# Fitting a nanobody to an antibiotic biosynthesis monooxygenase

How does a binder cover greasy side chains without stranding the polar groups between them? That is the problem on this antibiotic biosynthesis monooxygenase from Actinomycetes, where helices, strands and loops mix hydrocarbon with charges and backbone groups. Burying the hydrocarbon pays, but a polar group stripped of water needs a new partner.

The target sequence: MSIVLLVEYTPLEGKKDELLEALTSGAAAVHAEAGCEKYAFHSTKEKVYLIESWADKDALEAHANGEPIKALRAATQDLLAEQASITPLRPAPSGDPQKGTI

The starting nanobody, 117 residues long: QVQLQESGGGLVQAGGSLRLSCAASGSISDLIRMGWYRQAPGKQRELVAVIIVASIRYADSVKGRFTISRDNAKNTVYLQMDSLRPEDTAVYYCNAIAYSAGLDEYWGQGTQVTVSS

Backbone model:
């Protein structure tokens, strides 16, 4: 069963655009990982959000210990005001499968 | 069902250390998040530290003093508490989230930590 995470990044003041650029620059490497179903960035004026979906727990664990995410953490550690917040989410499929499911 | 058993609480002097343990048992294959909350008398329960997969987050008030870790073989998480202060006095609860039937949330019974001056 797919595992869905919401990640909230809090940039240092004035660093949001640089943070978003650094995070998105590594997305292709993450998309190539086995079991990656979604890995999509969004932002508000103040924060960056990531919605990600992994095919199962093993895929997520491999991602979490993989080189792409290690490189991203190293590239972004000085751009964050605090540790990223990770919230697991359960999909609630509704209506059109493409529009109502992640 | 998942059962969570905390241990390691007690009385310690300010500046001292304690290590809490939380062992998970039962239907544990779907656990995705484990962590620690605490509740001081008259206060709301608050997050102390959490592990989701390999990612770790701490409350600001404990960052640099507390360390959460996980023993994958034992399905146990630990909270190493150093440089303890009287304001760390609380009941500490283990918490876990599983995906097996939704985002099922489980709580331990709690373990008392008392930090004397």
């Amino acid at each position: 069963m797919s595992i869905v995470l919401l990640v909230e990044y809090t940039p240092l003041e004035g660093k949001k655009d640089e943070l978003l650029e650094a995070l998105t620059s590594g997305a292709a490497a993450v998309h190539a990982e086995a079991g990656c179903e979604k890995y999509a960035f969004h932002s508000t004026k103040e924060k960056v959000y990531l919605i990600e979906s992994w095919a199962d727990k093993d895929a997520l664990e491999a991602h979490a210990n993989g080189e792409p995410i290690k490189a991203l953490r190293a590239a972004t550690q000085d751009l964050l005001a605090e540790q990223a917040s990770i919230t697991p989410l359960r999909p609630a499929p509704s209506g059109d499968p493409q529009k109502g499911t992640i | 069902q998942v059962q969570l058993q905390e241990s390691g609480g007690g009385l310690v002097q300010a500046g001292g250390s304690l290590r809490l343990s939380c062992a998970a048992s039962g239907s544990i294959s779907d656990l995705i998040r484990m962590g620690w909350y605490r509740q001081a008398p008259g206060k709301q329960r608050e997050l102390v530290a959490v592990i989701i997969v390999a990612s770790i987050r701490y409350a600001d008030s404990v960052k640099g003093r507390f360390t959460i870790s996980r023993d994958n073989a034992k399905n146990t998480v630990y909270l190493q508490m150093d440089s303890l202060r009287p304001e760390d006095t609380a009941v500490y609860y283990c918490n876990a989230i599983a995906y097996s039937a939704g985002l099922d949330e489980y709580w331990g019974q709690g373990t008392q930590v008392t930090v004397s001056s």

Residues are numbered sequentially along each chain, not by an antibody scheme. Every structure and binding effect here is a computed estimate, and none has been measured. Each round edits the nanobody and is compared with the baseline, the best design so far. The first baseline is the starting sequence, which the model cannot place reliably on the target.

## Round 1: Leu31Arg + Tyr58Trp

With Leu31Arg in CDR1 and Tyr58Trp in CDR2, predicted affinity falls. One edit adds a positive charge and the other enlarges an aromatic ring, but the binding position stays uncertain, so no contact explains the drop. Neither is kept.

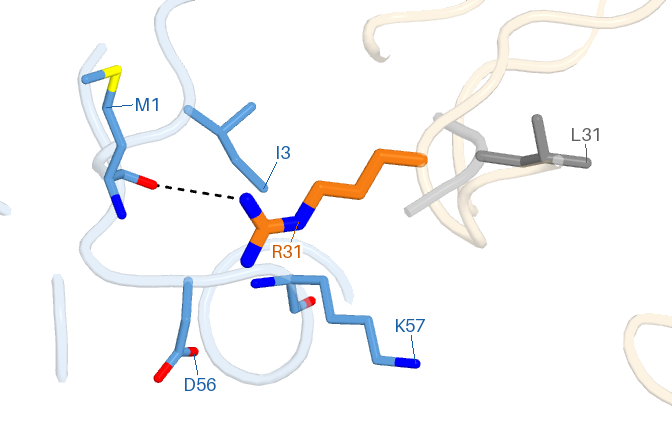
Leu31Arg near target Met1, Ile3, Asp56 and Lys57, with the old side chain gray, the new one orange and target residues blue. Throughout, dashed lines are the polar contacts of just the one model drawn; the text follows the consensus of the predictions, so the two can differ.

## Round 2: Ile32Thr + Ile52Val

Ile32Thr in CDR1 and Ile52Val in CDR2 decrease predicted affinity. Both trim hydrocarbon, perhaps leaving less to bury, though there is no trustworthy complex in which to check. Both isoleucines stay.

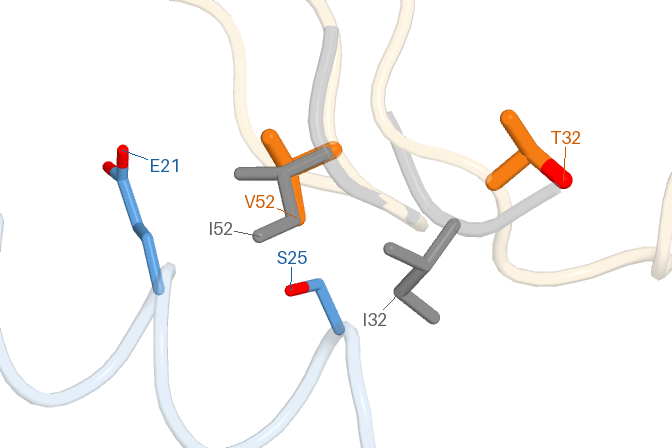
Ile32Thr and Ile52Val with target Glu21 and Ser25, the old binder overlaid on the new pose.

## Round 3: Arg57Tyr + Leu103Trp

Arg57Tyr in CDR2 and Leu103Trp in CDR3 bring a fall in predicted affinity. Large rings offer plenty of surface, yet these do not settle the nanobody onto a site. The baseline stands.

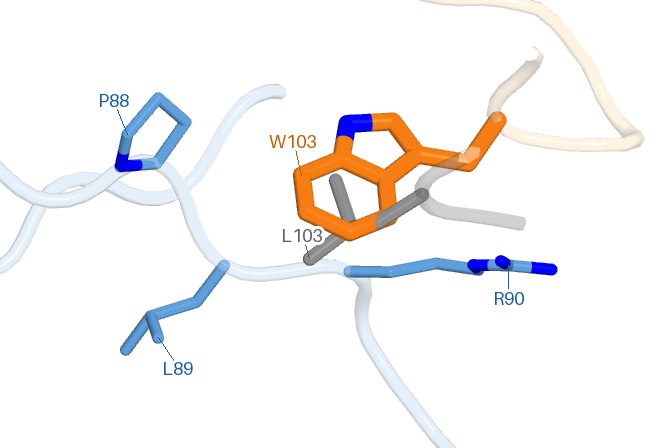
Leu103Trp beside target Pro88, Leu89 and Arg90.

## Round 4: Ser29Asn + Leu103Lys

Combining Ser29Asn in CDR1 with Leu103Lys in CDR3 lowers predicted affinity. A hydroxyl becomes an amide and a hydrophobic side chain becomes charged, but the placement remains too doubtful to show why that hurts. Both are dropped.

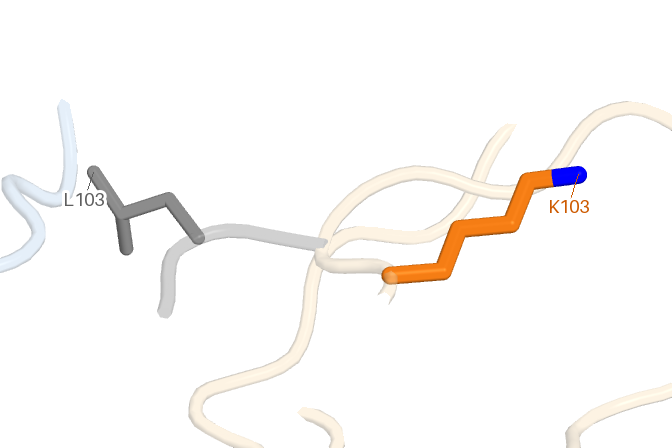
Leu103Lys, with the old binder overlaid on the new pose and no target residue near enough to draw.

## Round 5: Ile52Tyr + Arg57Thr

For Ile52Tyr and Arg57Thr, both in CDR2, predicted affinity decreases. The loop gains a ring and loses a long, charged side chain without finding a dependable fit. The starting sequence remains the baseline.

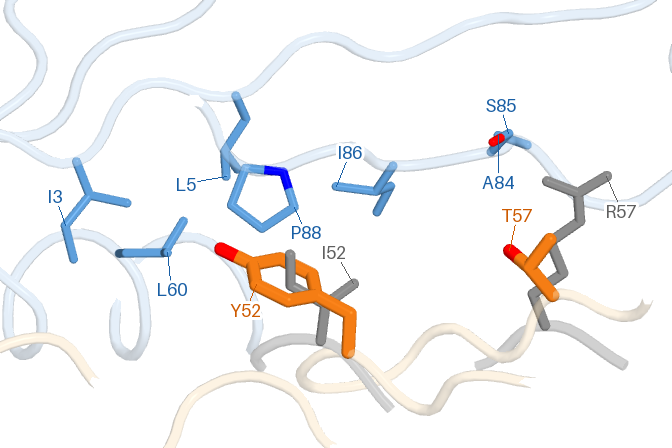
Ile52Tyr and Arg57Thr near target Leu5, Leu60, Ala84, Ser85 and Ile86.

## Round 6: Ser55Tyr + Gly102Asn

With Ser55Tyr in CDR2 and Gly102Asn in CDR3, predicted affinity rises, and the pair forms the new baseline.

A credible complex now appears. The binder's Tyr55 lies against target Ala64 and Ile86 and hydrogen-bonds to His63, bridging a helix and a strand. Tyrosine suits such a spot, with a ring to cover hydrocarbon and a hydroxyl to satisfy a polar neighbor. Asn102 makes no lasting contact, so tyrosine is the likelier contributor, although the asparagine could be shaping CDR3.

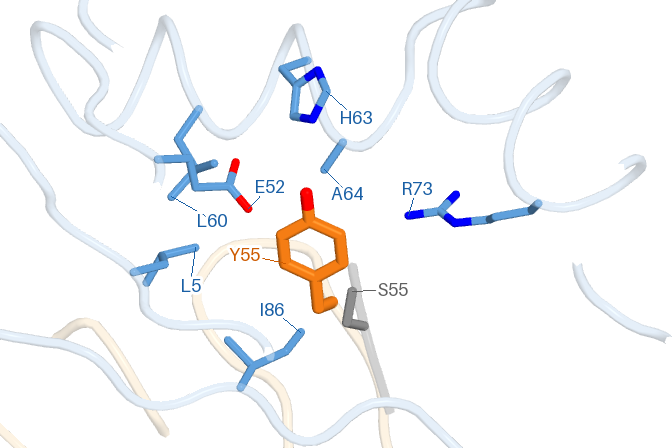
Ser55Tyr among target Leu60, His63, Ala64, Arg73 and Ile86.

## Round 7: Ile52Trp + Arg57Lys

Ile52Trp and Arg57Lys in CDR2 send predicted affinity down sharply. In the baseline, the binder's Ile52 rests on target Ile86, while its Arg57 lies along Gln83 and hydrogen-bonds to the Ala84 backbone. After the edits, the complex is no longer reliable. Tryptophan may be too bulky for a snug contact between isoleucines. Neither edit is retained.

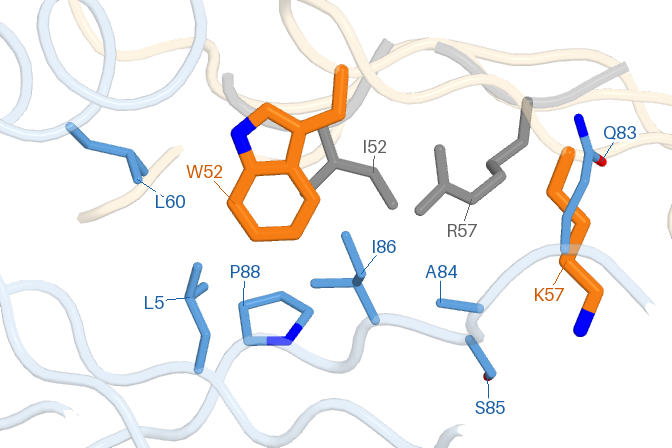
Ile52Trp and Arg57Lys facing target Gln83, Ala84, Ser85, Ile86 and Pro88.

## Round 8: Ala54Ser + Arg57Lys

Ala54Ser and Arg57Lys, both in CDR2, leave predicted affinity essentially unchanged, and the baseline holds.

Where Ala54 only grazes target Ala64 and Asn65, serine hydrogen-bonds to Asn65. The binder's Lys57 stays against Gln83, replacing arginine's bond to Ala84 with bonds to Ser85 and the Gln83 backbone, plus a salt bridge to Glu82. Tyr55 trades its Ala64 contact for a bond to the Ala84 backbone. The new polar contacts may merely repay the cost of displacing water. Since lysine is tolerated here, tryptophan looks the likelier problem in round 7.

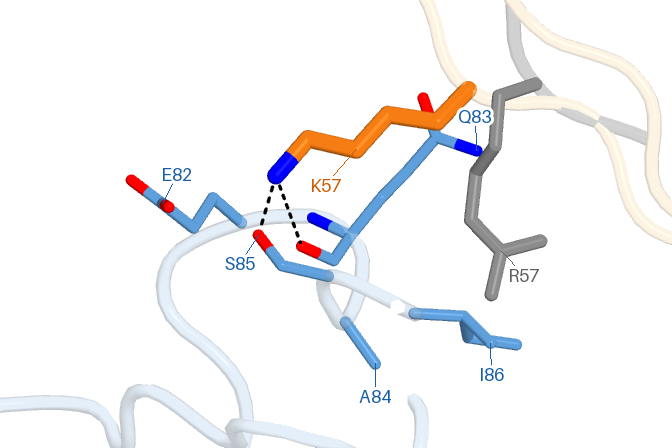
Arg57Lys along target Glu82, Gln83, Ala84, Ser85 and Ile86.

## Round 9: Ile32Asp + Ile56Thr

Under Ile32Asp in CDR1 and Ile56Thr in CDR2, predicted affinity falls steeply. The binder's Ile32 had covered target Pro88, while Ile56 only brushed Gln83, and now the docking is uncertain. Proline's nonpolar ring offers a carboxylate no partner, making aspartate the more plausible cause. Both edits are discarded.

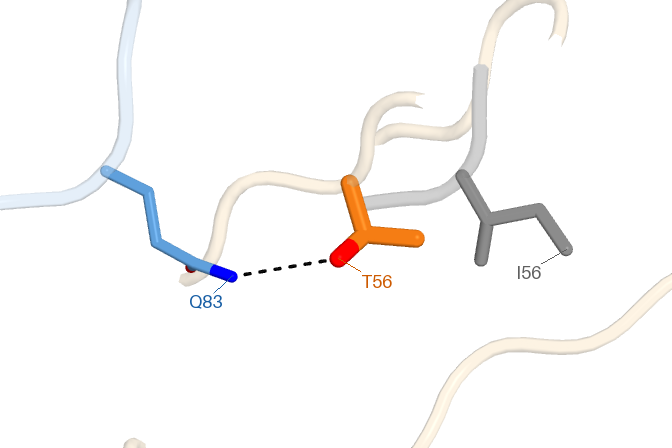
Ile56Thr next to target Gln83.

## Round 10: Tyr55Val + Ala101Gln

Tyr55Val in CDR2 and Ala101Gln in CDR3 produce a large decrease in predicted affinity, and the model loses its firm placement. Valine lacks the hydroxyl that bonded to target His63, and probably the reach to span Ala64 and Ile86. Ala101 had only skimmed target Arg90, though glutamine could add to the damage. The baseline is unchanged.

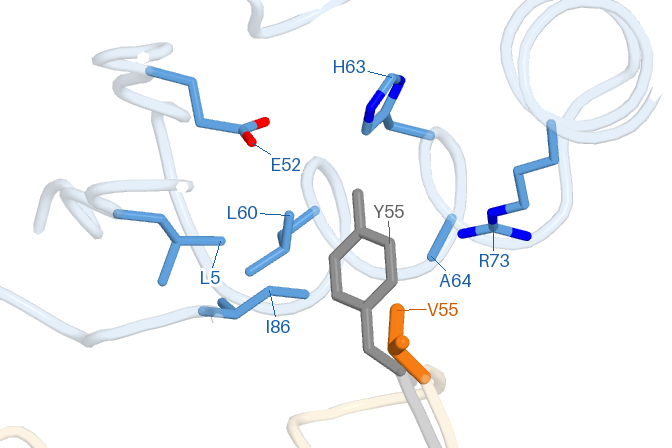
Tyr55Val among target Leu60, His63, Ala64, Arg73 and Ile86.

## Round 11: Arg57Lys + Ser100Asp

Pairing Arg57Lys in CDR2 with Ser100Asp in CDR3 increases predicted affinity greatly. This becomes the baseline.

The binder's Lys57 again lies along target Gln83, bonding to its backbone and to Ser85. Tyr55 shifts from target Ala64 to Ala84, where it also bonds to the backbone, and Ala54 settles against Ala64. Asp100, like the serine before it, makes only glancing contact with target Arg90. Because round 8 included the same lysine without a gain, longer-range attraction between aspartate and arginine may matter, but no salt bridge appears and neither edit is tested alone.

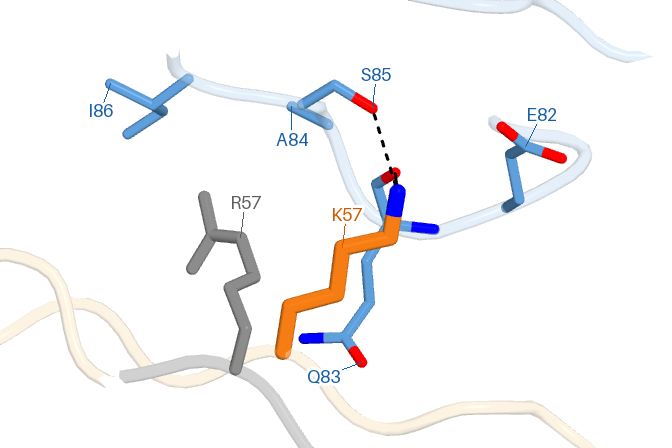
Arg57Lys beside target Glu82, Gln83, Ala84, Ser85 and Ile86.

## Round 12: Tyr99Arg + Leu103Met

Predicted affinity falls a long way with the CDR3 edits Tyr99Arg and Leu103Met, and neither is kept.

The binder's Tyr99 had nestled among target Ile3, Pro88, Leu89 and Arg90, bonding to the backbones of Val4 and Leu89. Arginine keeps Ile3 but otherwise turns to Met1. Methionine retains leucine's contacts with Pro88 and Arg90 and loses Leu89. Two flexible chains seem to cover this largely nonpolar patch less well than a ring and a branched side chain.

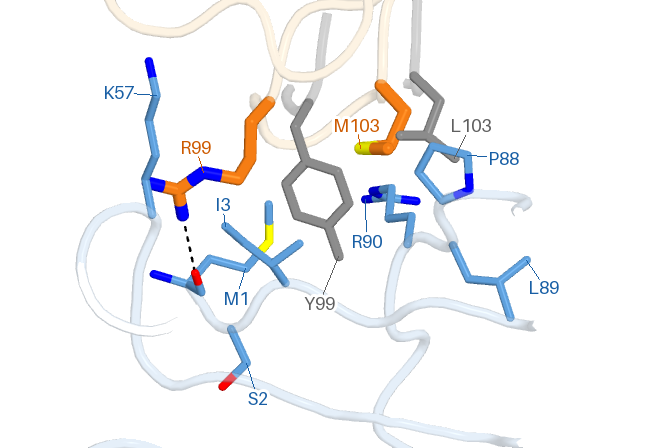
Tyr99Arg and Leu103Met with target Met1, Ile3, Pro88, Leu89 and Arg90.

## Round 13: Leu31Phe + Ala54Ser

Leu31Phe in CDR1 and Ala54Ser in CDR2 raise predicted affinity, and both join the baseline.

Serine turns alanine's simple contact with target Ala64 into a hydrogen bond to its backbone. Phe31, like leucine, has no steady target partner, but the loops around it readjust. The binder's Asp30 gains a salt bridge to target Lys57 as Ser29 loses its backbone bond there, and Tyr99 meets that lysine while letting go of Val4 and Pro88. Serine brought no net gain in round 8, so the benefit may depend on phenylalanine or on the changed baseline.

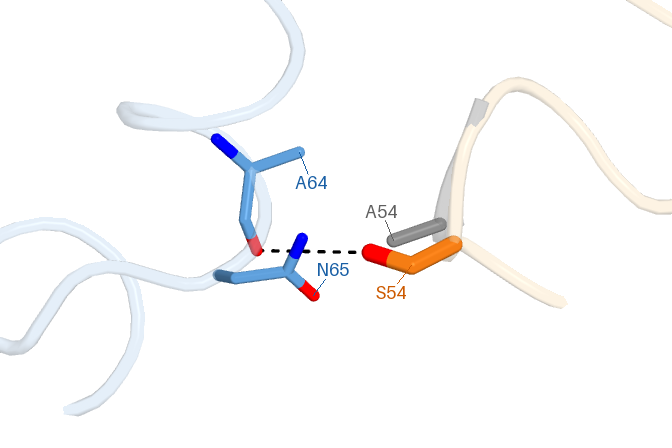
Ala54Ser beside target Ala64 and Asn65.

## Round 14: Asp30Ile + Ser54Thr

With Asp30Ile in CDR1 and Ser54Thr in CDR2, predicted affinity decreases sharply and the binding position becomes doubtful. Isoleucine cannot replace the salt bridge to target Lys57. Threonine keeps a hydroxyl, but its extra methyl may crowd the helix at target Ala64. Either could be responsible, and both are set aside.

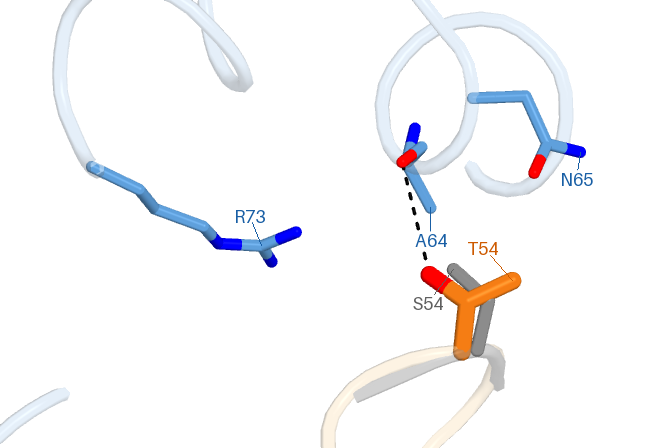
Ser54Thr near target Ala64, Asn65 and Arg73.

## Round 15: Tyr58Leu + Ala101Lys

Tyr58Leu in CDR2 and Ala101Lys in CDR3 make predicted affinity fall, so the baseline stays.

The binder's Tyr58 had bonded to target Gln83 through its backbone, whereas Leu58 only grazes it, suggesting the loop has shifted. Ala101 had sat against target Met1, but lysine just brushes Met1 and Arg90, whose like charge may repel it. The binder's Tyr99 also loses a hydrogen bond to target Glu61, and Tyr55 its close contact with Ala84.

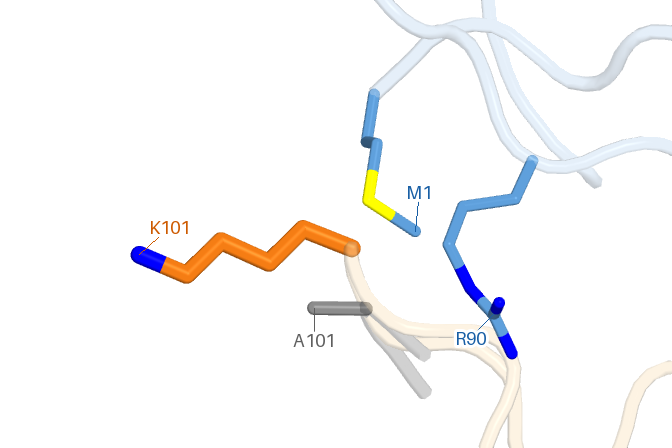
Ala101Lys near target Met1 and Arg90.

## Round 16: Tyr55Gly + Ala101Gly

After Tyr55Gly in CDR2 and Ala101Gly in CDR3, predicted affinity falls heavily. Neither is carried forward.

Tyr55 had touched target Arg73, Ala84 and Ile86 and bonded to the Ala84 backbone, and glycine holds none of them. Gly101 loosens the contact with target Met1. Binder Ser54, Tyr58 and Tyr99 lose hydrogen bonds too, and gains such as a salt bridge from binder Lys57 to target Glu82 do not compensate. The missing ring and floppier loops probably both cost something.

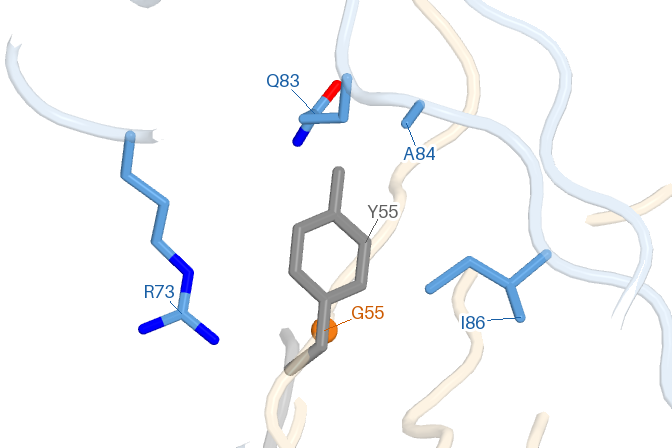
Tyr55Gly with target Arg73, Gln83, Ala84 and Ile86.

## Round 17: Ile32Trp + Leu103Ile

Ile32Trp in CDR1 and Leu103Ile in CDR3 cause a steep decrease in predicted affinity, leaving no dependable complex. Both original residues touched target Pro88, with Leu103 also reaching Leu89 and Arg90. The replacements are still hydrophobic, so shape is the likely issue: tryptophan is much larger, and isoleucine branches closer to the backbone. The baseline is retained.

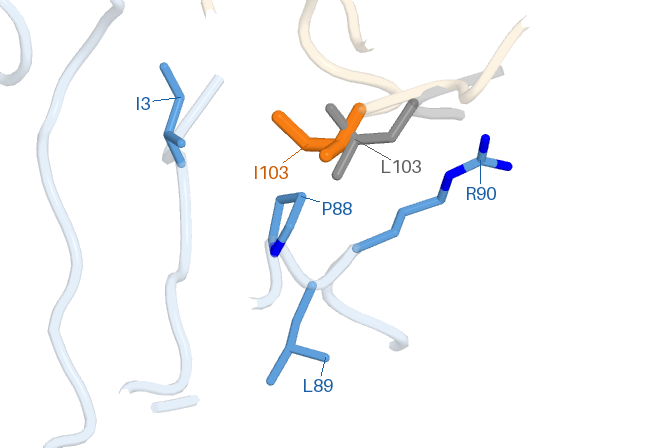
Leu103Ile beside target Ile3, Pro88, Leu89 and Arg90.

## What this target wants

The best design comes from round 13 and carries Leu31Phe + Ala54Ser + Ser55Tyr + Arg57Lys + Ser100Asp + Gly102Asn. Its predicted affinity is far above the start's, though the modelled interface is only moderately confident.

Its sequence: QVQLQESGGGLVQAGGSLRLSCAASGSISDFIRMGWYRQAPGKQRELVAVIIVSYIKYADSVKGRFTISRDNAKNTVYLQMDSLRPEDTAVYYCNAIAYDANLDEYWGQGTQVTVSS

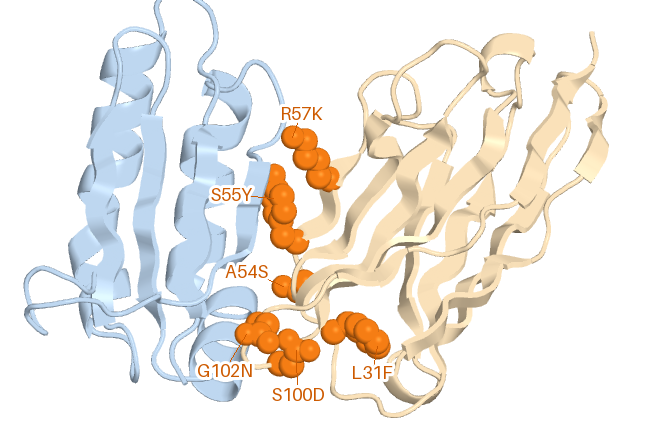
The whole final complex, with the target pale blue, the binder pale orange and side chains that differ from the start as orange spheres.

In CDR2, the predictions favor a tyrosine at 55 that reaches target Arg73, Ala84 and Ile86. Around it, compact hydrophobic Ile52 meets target Ile86, Val53 covers Leu60, Glu61 and Ala64, and a small Ser54 bonds to the helix backbone. Binder Lys57 supplies a long hydrogen-bond donor for target Ser85, while the backbones of binder Ile56 and Tyr58 hold Gln83.

In the other loops, they favor aromatic Tyr99 against target Ile3, Lys57 and Glu61, aliphatic Ile32 and Leu103 around Pro88, and a small Ala101 against Met1. Acidic residues sit near the target's positive charges, with Asp30 paired to Lys57 and Asp100 bonding to Arg90 through its backbone.

The predictions discourage shrinking Tyr55, replacing Tyr99 with arginine, adding bulk at 32 or 52, putting charge against target Pro88, and swapping Asp30 for hydrocarbon or Ala101 for lysine. Because every edit came with a partner, these preferences are inferences, but together they favor closely fitted hydrophobic side chains with polar partners at their edges.